# Nanobody design against a Sphingomonadales OmpA family protein

Target, an OmpA family protein from Sphingomonadales (possibly a single domain): MLAPLLLTGLAGCATPSLTLLPSEEGKQGAVAVLEENGVPRETVVSELNSRTSLSGRPRTKSIDPSKLSAGQRALLQALPPAPVRLTLYFREGTTRLTPESEPGLDFLKSEVKARPGAEIQVTGYTDTLGSDADNDALSQRRAEEVLAALAEQGLDRDMMSAVGRGERDLRVKTEDGIREPANRRVVVTVR

Starting nanobody, numbered sequentially like the target: QVQLVESGGRLVQTGGSLRLSCAASGDTFSIKLMGWFRQAPGKEREFVAAIIRRDGSTYYADSVAGRFTISRDNAKNTVALQMNSLKPEDTAIYYCAALVLDRGGWLNYYWGQGTQVTVSS

Predicted structure:
């Protein structure tokens, strides 16, 4: 996921500033401006499409994003596309995808073709049923199977990585030893 | 949010043809894939066909390849499923589905209400 874009412009006697723009996905972030001269202060900039003066006390004003400079627009055009994430679910105790998950592989192939130099991360997870060691192994096999399916469709294995995380990072929090289908998943991230 | 509305399901004889339609409304710019699934009584829901919004690429389940065709009408945010050479095994509730990218970068499925297709012997 891309952080909010920060643009700092400096020119001769020009006043330095911070411009906060939305991510490609429209997500809002924030930047803390720290003042260490005298009494320490923190000013949080969270207004999208704003410019904050950095000389003296930070002061934020709204801007019209359509009027960004040519240099600012060139910088934005150089940013990589926002990552996309797809969750694939498995039948309990297996590496077989649920039927609803199967077309997602075809979509991911299309997404990779649209991204020069794409990187693909495949992360496997389990519920809390079973031992940690068994779940680590199962989640790793699931991640590797998805990676292999993508490779069979012609994607370069050198652009892909697969890691199992077992029951760590549950999607639905449960106590240990609980069967939860929502936690039996693989997340594929294309960046 | 995305809402999907199917139409066109009915009773047809073996060997006949039928065209299903699905209209999407709401945040349609976030739709990345639209497709069709089906569920026969007592069976799991299964994939039938899908079309990618970016480039129009199509995908079909083996059981329907060559007989069914998915197409889109970009101006109306609709997809259609042309079903030819229908068999009793094609009897099912057909669901329209969309894969939608949310603001967090996550892809989620949205589903229509389903339309019944019955193929008589």
């Amino acid at each position: 996921m891309l952080a909010p874009l920060l643009l700092t412009g400096l020119a001769g006697c020009a006043t330095p500033s911070l411009t906060l723009l939305p991510s490609e996905e429209g997500k809002q972030g924030a930047v803390a401006v720290l003042e260490e001269n005298g009494v320490p202060r923190e000013t949080v900039v969270s207004e999208l499409n704003s410019r904050t003066s950095l000389s003296g006390r930070p002061r934020t004003k709204s801007i019209d994003p359509s009027k960004l400079s040519a240099g600012q627009r060139a910088l934005l055009q150089a940013l990589p596309p926002a990552p996309v994430r797809l969750t694939l679910y498995f039948r309990e105790g297996t590496t077989r995808l649920t039927p609803e998950s199967e077309p997602g592989l075809d979509f991911l192939k299309s997404e990779v073709k649209a991204r020069p130099g794409a990187e693909i991360q495949v992360t496997g997870y389990t519920d809390t049923l079973g031992s940690d060691a068994d779940n680590d192994a199962l989640s790793q096999r699931r991640a590797e199977e998805v990676l292999a399916a993508l490779a069979e469709q012609g994607l370069d294995r050198d652009m892909m990585s697969a890691v199992g995380r077992g029951e760590r990072d549950l999607r639905v929090k449960t106590e240990d030893g609980i069967r939860e289908p929502a936690n039996r998943r693989v997340v594929v991230t294309v960046r | 949010q995305v809402q999907l509305v199917e139409s066109g399901g009915r009773l047809v004889q073996t060997g006949g043809s039928l065209r299903l339609s699905c209209a999407a409304s709401g945040d349609t710019f976030s739709i990345k894939l639209m497709g069709w699934f089906r569920q026969a009584p007592g069976k799991e829901r299964e994939f039938v066909a899908a079309i990618i919004r970016r480039d129009g690429s199509t995908y079909y389940a083996d059981s329907v390849a060559g007989r069914f065709t998915i197409s889109r009408d970009n101006a109306k945010n609709t997809v259609a499923l042309q079903m030819n050479s229908l068999k009793p095994e094609d009897t099912a509730i057909y669901y329209c589905a969309a894969l939608v990218l949310d603001r967090g970068g996550w892809l989620n499925y949205y589903w229509g209400q389903g339309t019944q297709v019955t193929v008589s012997s």

All structures and binding outcomes here were predicted, not measured.

Round 1. L33I, in CDR1, was expected to hurt. Both leucine and isoleucine lay against F107 on a target helix, so the contacts did not explain the loss. Isoleucine branches closer to the backbone and may have fitted the ring less well.

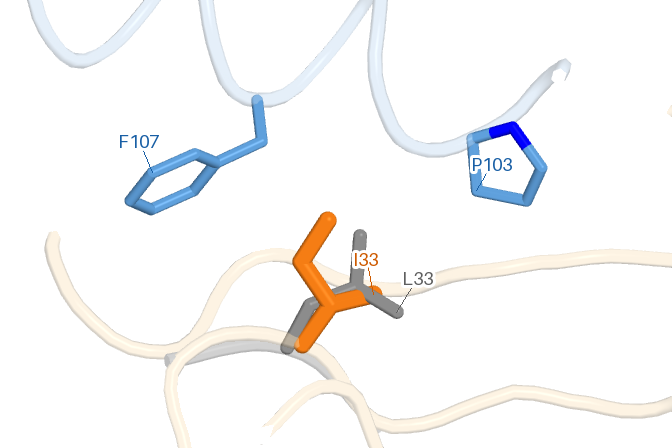
L33I near target P103 and F107, with the old side chain in gray, the new one in orange and target residues in blue. In every panel, a dashed line is a polar contact in that particular model; the text counts only contacts that most of the models share.

Round 2. D55S, in CDR2, was expected to make little difference. Aspartate only grazed target S110, as did serine, suggesting that the charge contributed little. A new hydrogen bond from binder Y109 to the backbone of target G104 brought no clear benefit.

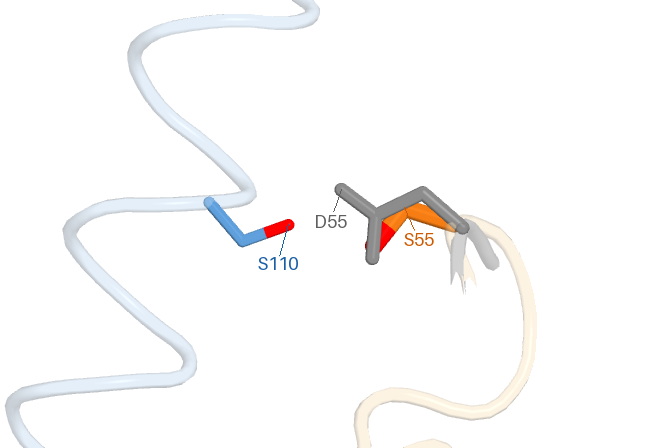
D55S beside target S110.

Round 3. I52P + L107G was expected to give a much weaker binder. I52 in CDR2 had rested on target F107, while L107 in CDR3 had packed against target R85, L86 and F107 and made a backbone hydrogen bond with R85. The variant had no reliable docked position. Lost hydrophobic packing or altered loop shapes could have been responsible.

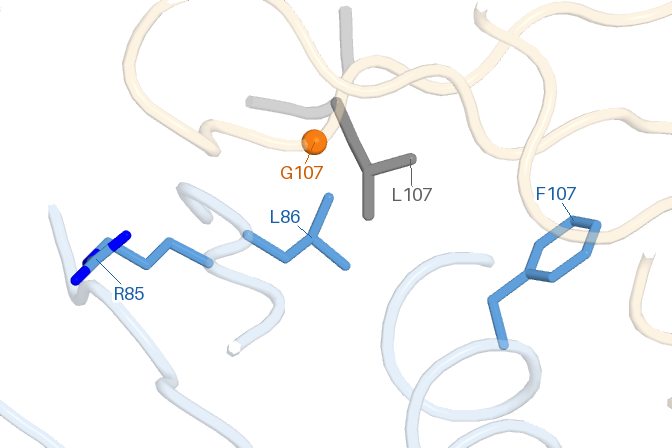
L107G with target R85, L86 and F107.

Round 4. D55G was expected to leave binding about the same. Glycine gave up the faint contact with target S110. As with serine, this suggested that the side chain at this CDR2 position carried little of the interface.

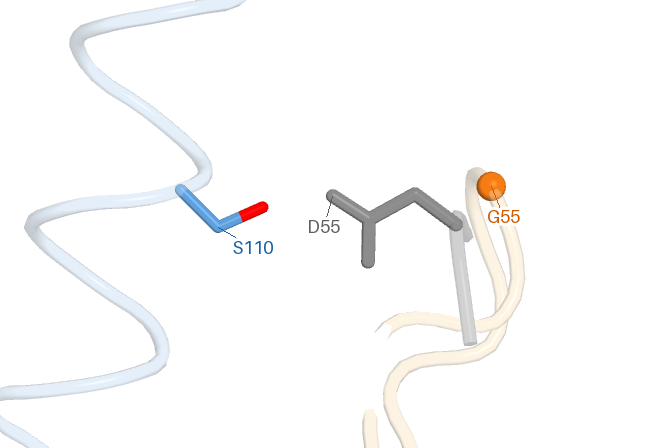
D55G beside target S110.

Round 5. R54L + L101D was expected neither to help nor to hurt. In CDR2, R54 had hydrogen bonded to target S110, formed a salt bridge with E111 and packed against A114; leucine only brushed them. In CDR3, aspartate lost L101's contact with target V84. Binder L99 gained packing on target L86, which may have offset these losses.

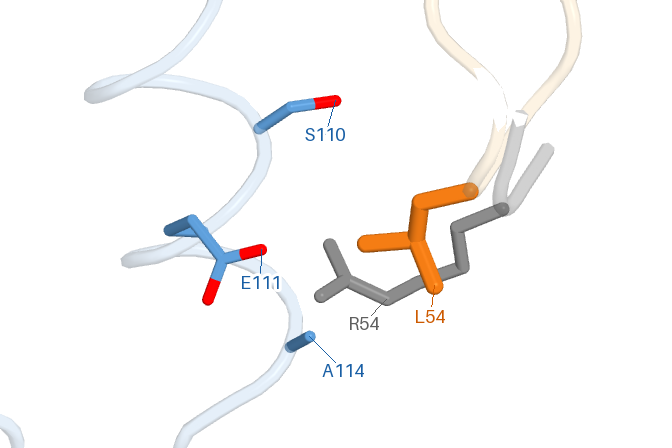
R54L with target S110, E111 and A114.

Round 6. Y59W, in CDR2, was expected to have little effect. Tryptophan lay against target D106 just as tyrosine had, so either aromatic ring seemed to serve.

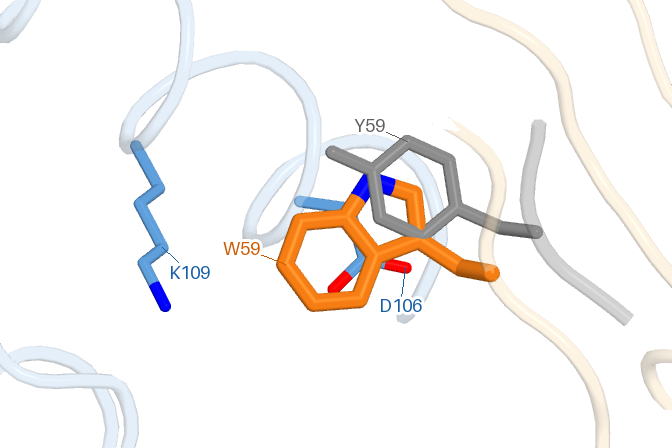
Y59W with target D106 and K109.

Round 7. A weaker binder was expected from K32Q + Y109I. In CDR1, glutamine kept lysine's packing on target F107 but removed a positive charge. In CDR3, isoleucine hardly reached target E100, where the tyrosine had rested. Either the lost charge or the smaller side chain could have mattered.

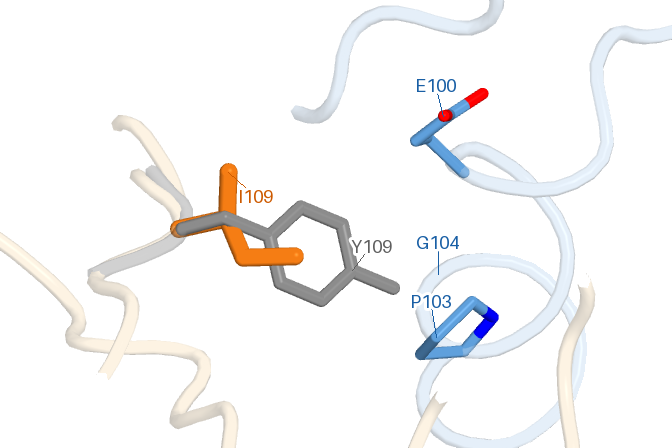
Y109I with target E100, P103 and G104.

Round 8. G104P, in CDR3, was expected to bind about as well as the best design so far, still the starting sequence. The backbone hydrogen bond to target R85 survived, so the loop apparently did not need glycine's flexibility here.

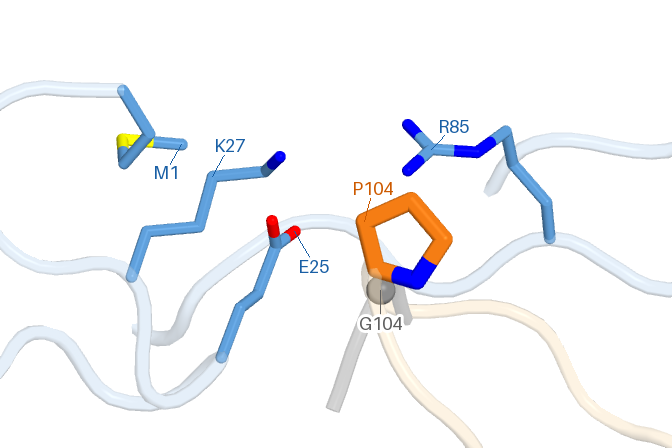
G104P with target M1, E25, K27 and R85.

Round 9. L99T + W106L, both in CDR3, was expected to hurt badly. L99 had packed on target F107, and W106 on R85 and V187 in the target's strands. With both side chains smaller, the nanobody could not be placed with confidence. Reduced hydrophobic coverage was a plausible cause, though neither change was tested alone.

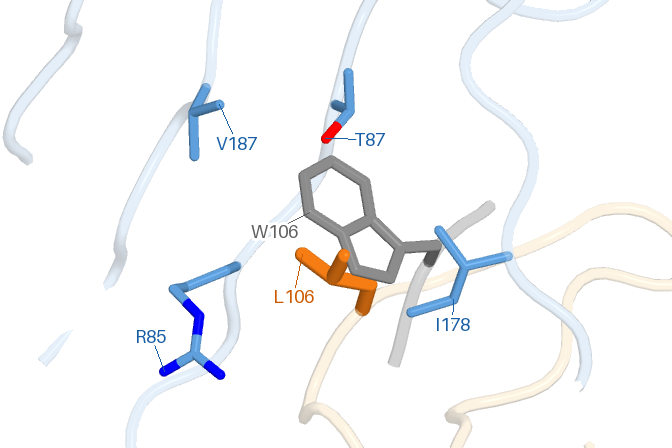
W106L with target R85, T87, I178 and V187.

Round 10. I52Y + L107D was expected to give a far weaker binder, and no dependable complex emerged. Tyrosine added bulk where I52 had met target F107, and aspartate put a charge where L107 had met target L86 and F107. Crowding or the cost of burying that charge may have disrupted the fit.

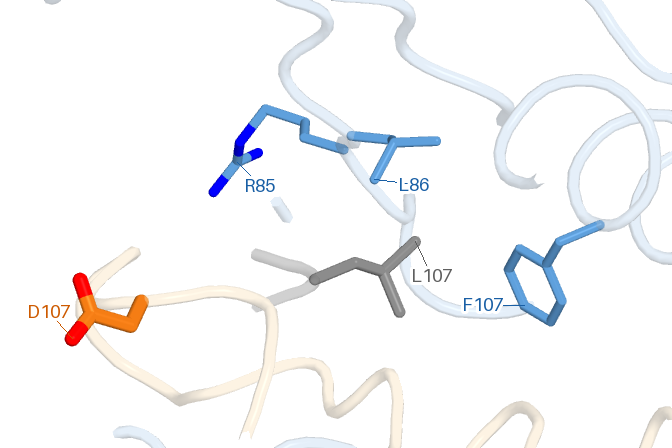
L107D, overlaid on the earlier design's pose, with target R85, L86 and F107.

Round 11. K32R + S57D was expected to give a stronger binder and became the best design so far. In CDR1, arginine kept the packing on target F107, and its flat, charged tip may have suited the ring. In CDR2, serine had made no lasting contact, whereas aspartate lightly touched the oppositely charged target K113. Binder D55 also gained a hydrogen bond to target S110, and binder L99 packed on target L86. Both changes were carried forward, with their separate contributions unresolved.

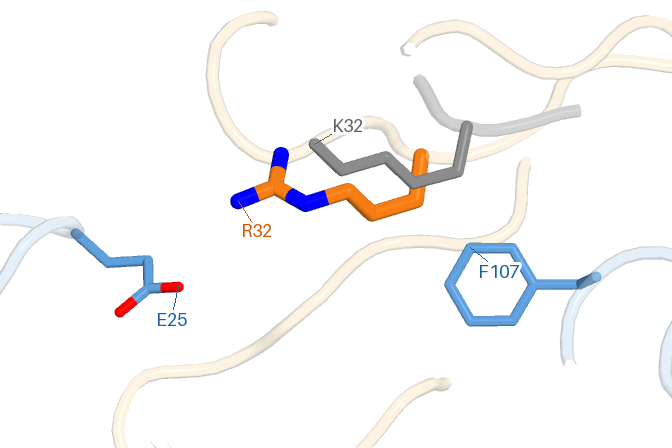
K32R with target E25 and F107.

Round 12. G104S + Y109M, both in CDR3, was expected to make little difference. Serine kept the backbone hydrogen bond to target R85, and methionine packed on target P103, which tyrosine had only skimmed. Binder L33 gained packing on target P103 and binder W106 on target L86, but binder L99 lost its contacts with target L86 and F107. The gains and losses may have cancelled.

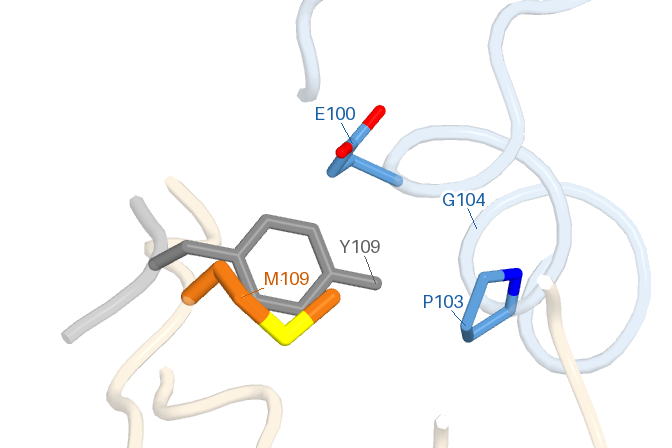
Y109M with target E100, P103 and G104.

Round 13. R54D, in CDR2, was expected to hurt. The salt bridge to target E111 and the packing on A114 disappeared, and aspartate found no stable partner. Because leucine had been tolerated here in round 5, albeit alongside another change, repulsion from E111 seemed a likelier cause than the loss of arginine alone.

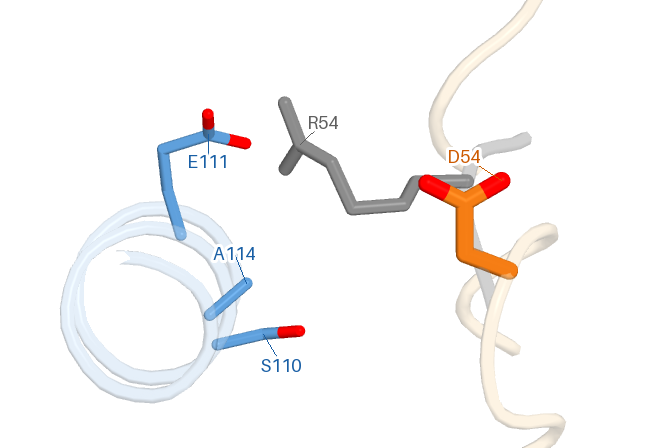
R54D with target S110, E111 and A114.

Round 14. No real shift in binding was expected from D102W, in CDR3. Neither residue touched the target consistently, so the large ring added no useful packing. The neighboring binder L101 lost its contact with target V84 at no evident cost.

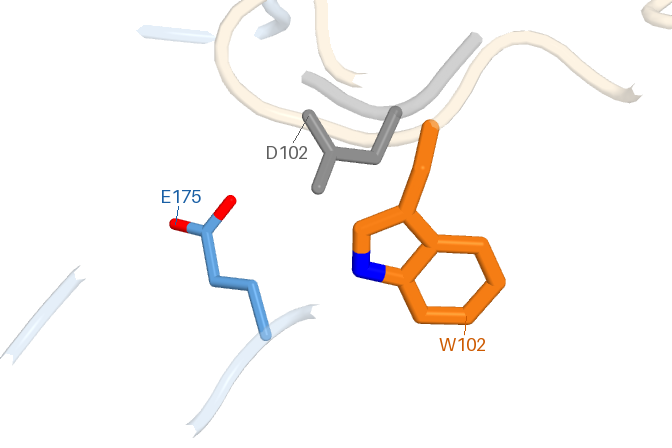
D102W with target E175.

Round 15. I52K + L107W was expected to hurt severely, and again the binding position was uncertain. Lysine brought a charge to I52's hydrophobic contact with target F107. Tryptophan may have been too large for the space L107 had filled among target V84, L86 and F107. These positions were only ever changed together, so their effects could not be separated.

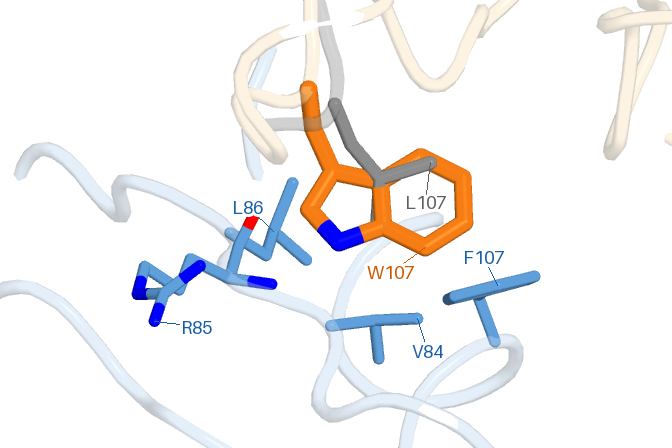
L107W, overlaid on the earlier design's pose, with target V84, R85, L86 and F107.

Round 16. L33M, in CDR1, was expected to help and was carried forward. In the best design so far, leucine had made only glancing contact with target P103 and F107, whereas methionine packed against both. Its longer, unbranched chain probably reached a surface that leucine and isoleucine fitted less well. The gain came despite the loss of binder D55's hydrogen bond to target S110.

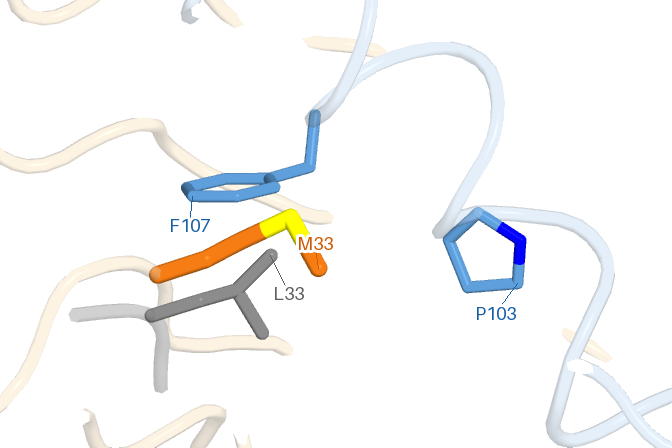
L33M with target P103 and F107.

Round 17. D57T, in CDR2, was expected to leave binding roughly unchanged and was not kept. D57 had by then formed a salt bridge with target K113, which threonine lost, while binder R54 gained a hydrogen bond to target S110. The bridge therefore seemed dispensable or readily compensated.

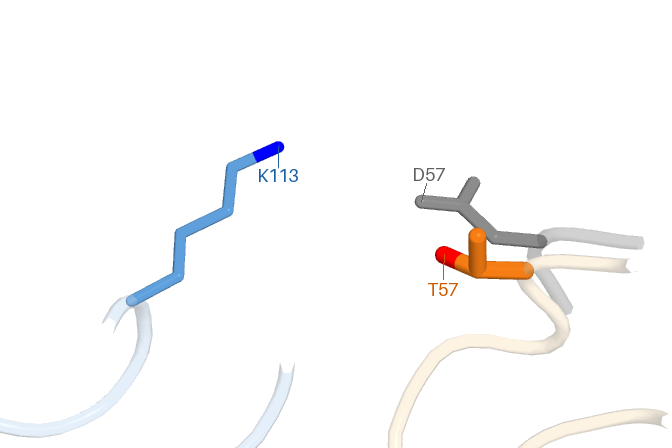
D57T beside target K113.

The best design overall came from round 16 and carried K32R + L33M + S57D. It was expected to be a much stronger binder than the start, with moderate confidence in the modelled interface.

Final sequence: QVQLVESGGRLVQTGGSLRLSCAASGDTFSIRMMGWFRQAPGKEREFVAAIIRRDGDTYYADSVAGRFTISRDNAKNTVALQMNSLKPEDTAIYYCAALVLDRGGWLNYYWGQGTQVTVSS

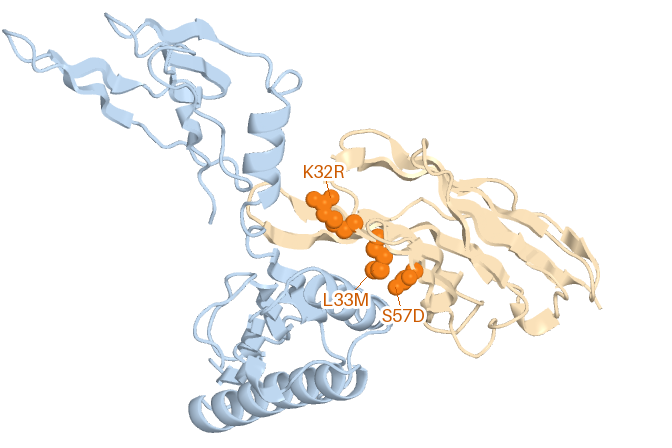
The final complex, with the target in pale blue, the binder in pale orange and side chains that differ from the start as orange spheres.

## What the target wants from a binder

The predictions favored close hydrophobic packing around target F107 and the adjoining L86 and P103. Binder R32, M33, I52, L99 and L107 surrounded F107. Methionine at binder position 33 was the only single change expected to help. Arginine was favored at 32, though only tested together with S57D, and medium-sized aliphatic side chains were favored at 52, 99 and 107.

Along the target strand, the models favored CDR3 backbone hydrogen bonds from positions 104, 105 and 107 to target R85, with the large ring of binder W106 covering target R85 and V187. Framework residues F37, F47 and W111 packed around target E100 and P103, and binder E44 paired with target R91, but none of these was varied.

The edges were more forgiving. Binder R54 and D57 complemented target E111 and K113, yet neither salt bridge appeared essential, and positions 55, 59, 102 and 104 accepted the replacements tried. The predictions argued against isoleucine at 33, a negative charge at 54 and the combination K32Q + Y109I. They argued most strongly against shrinking L99 and W106 together, or replacing I52 and L107 together with residues of very different size, shape or charge.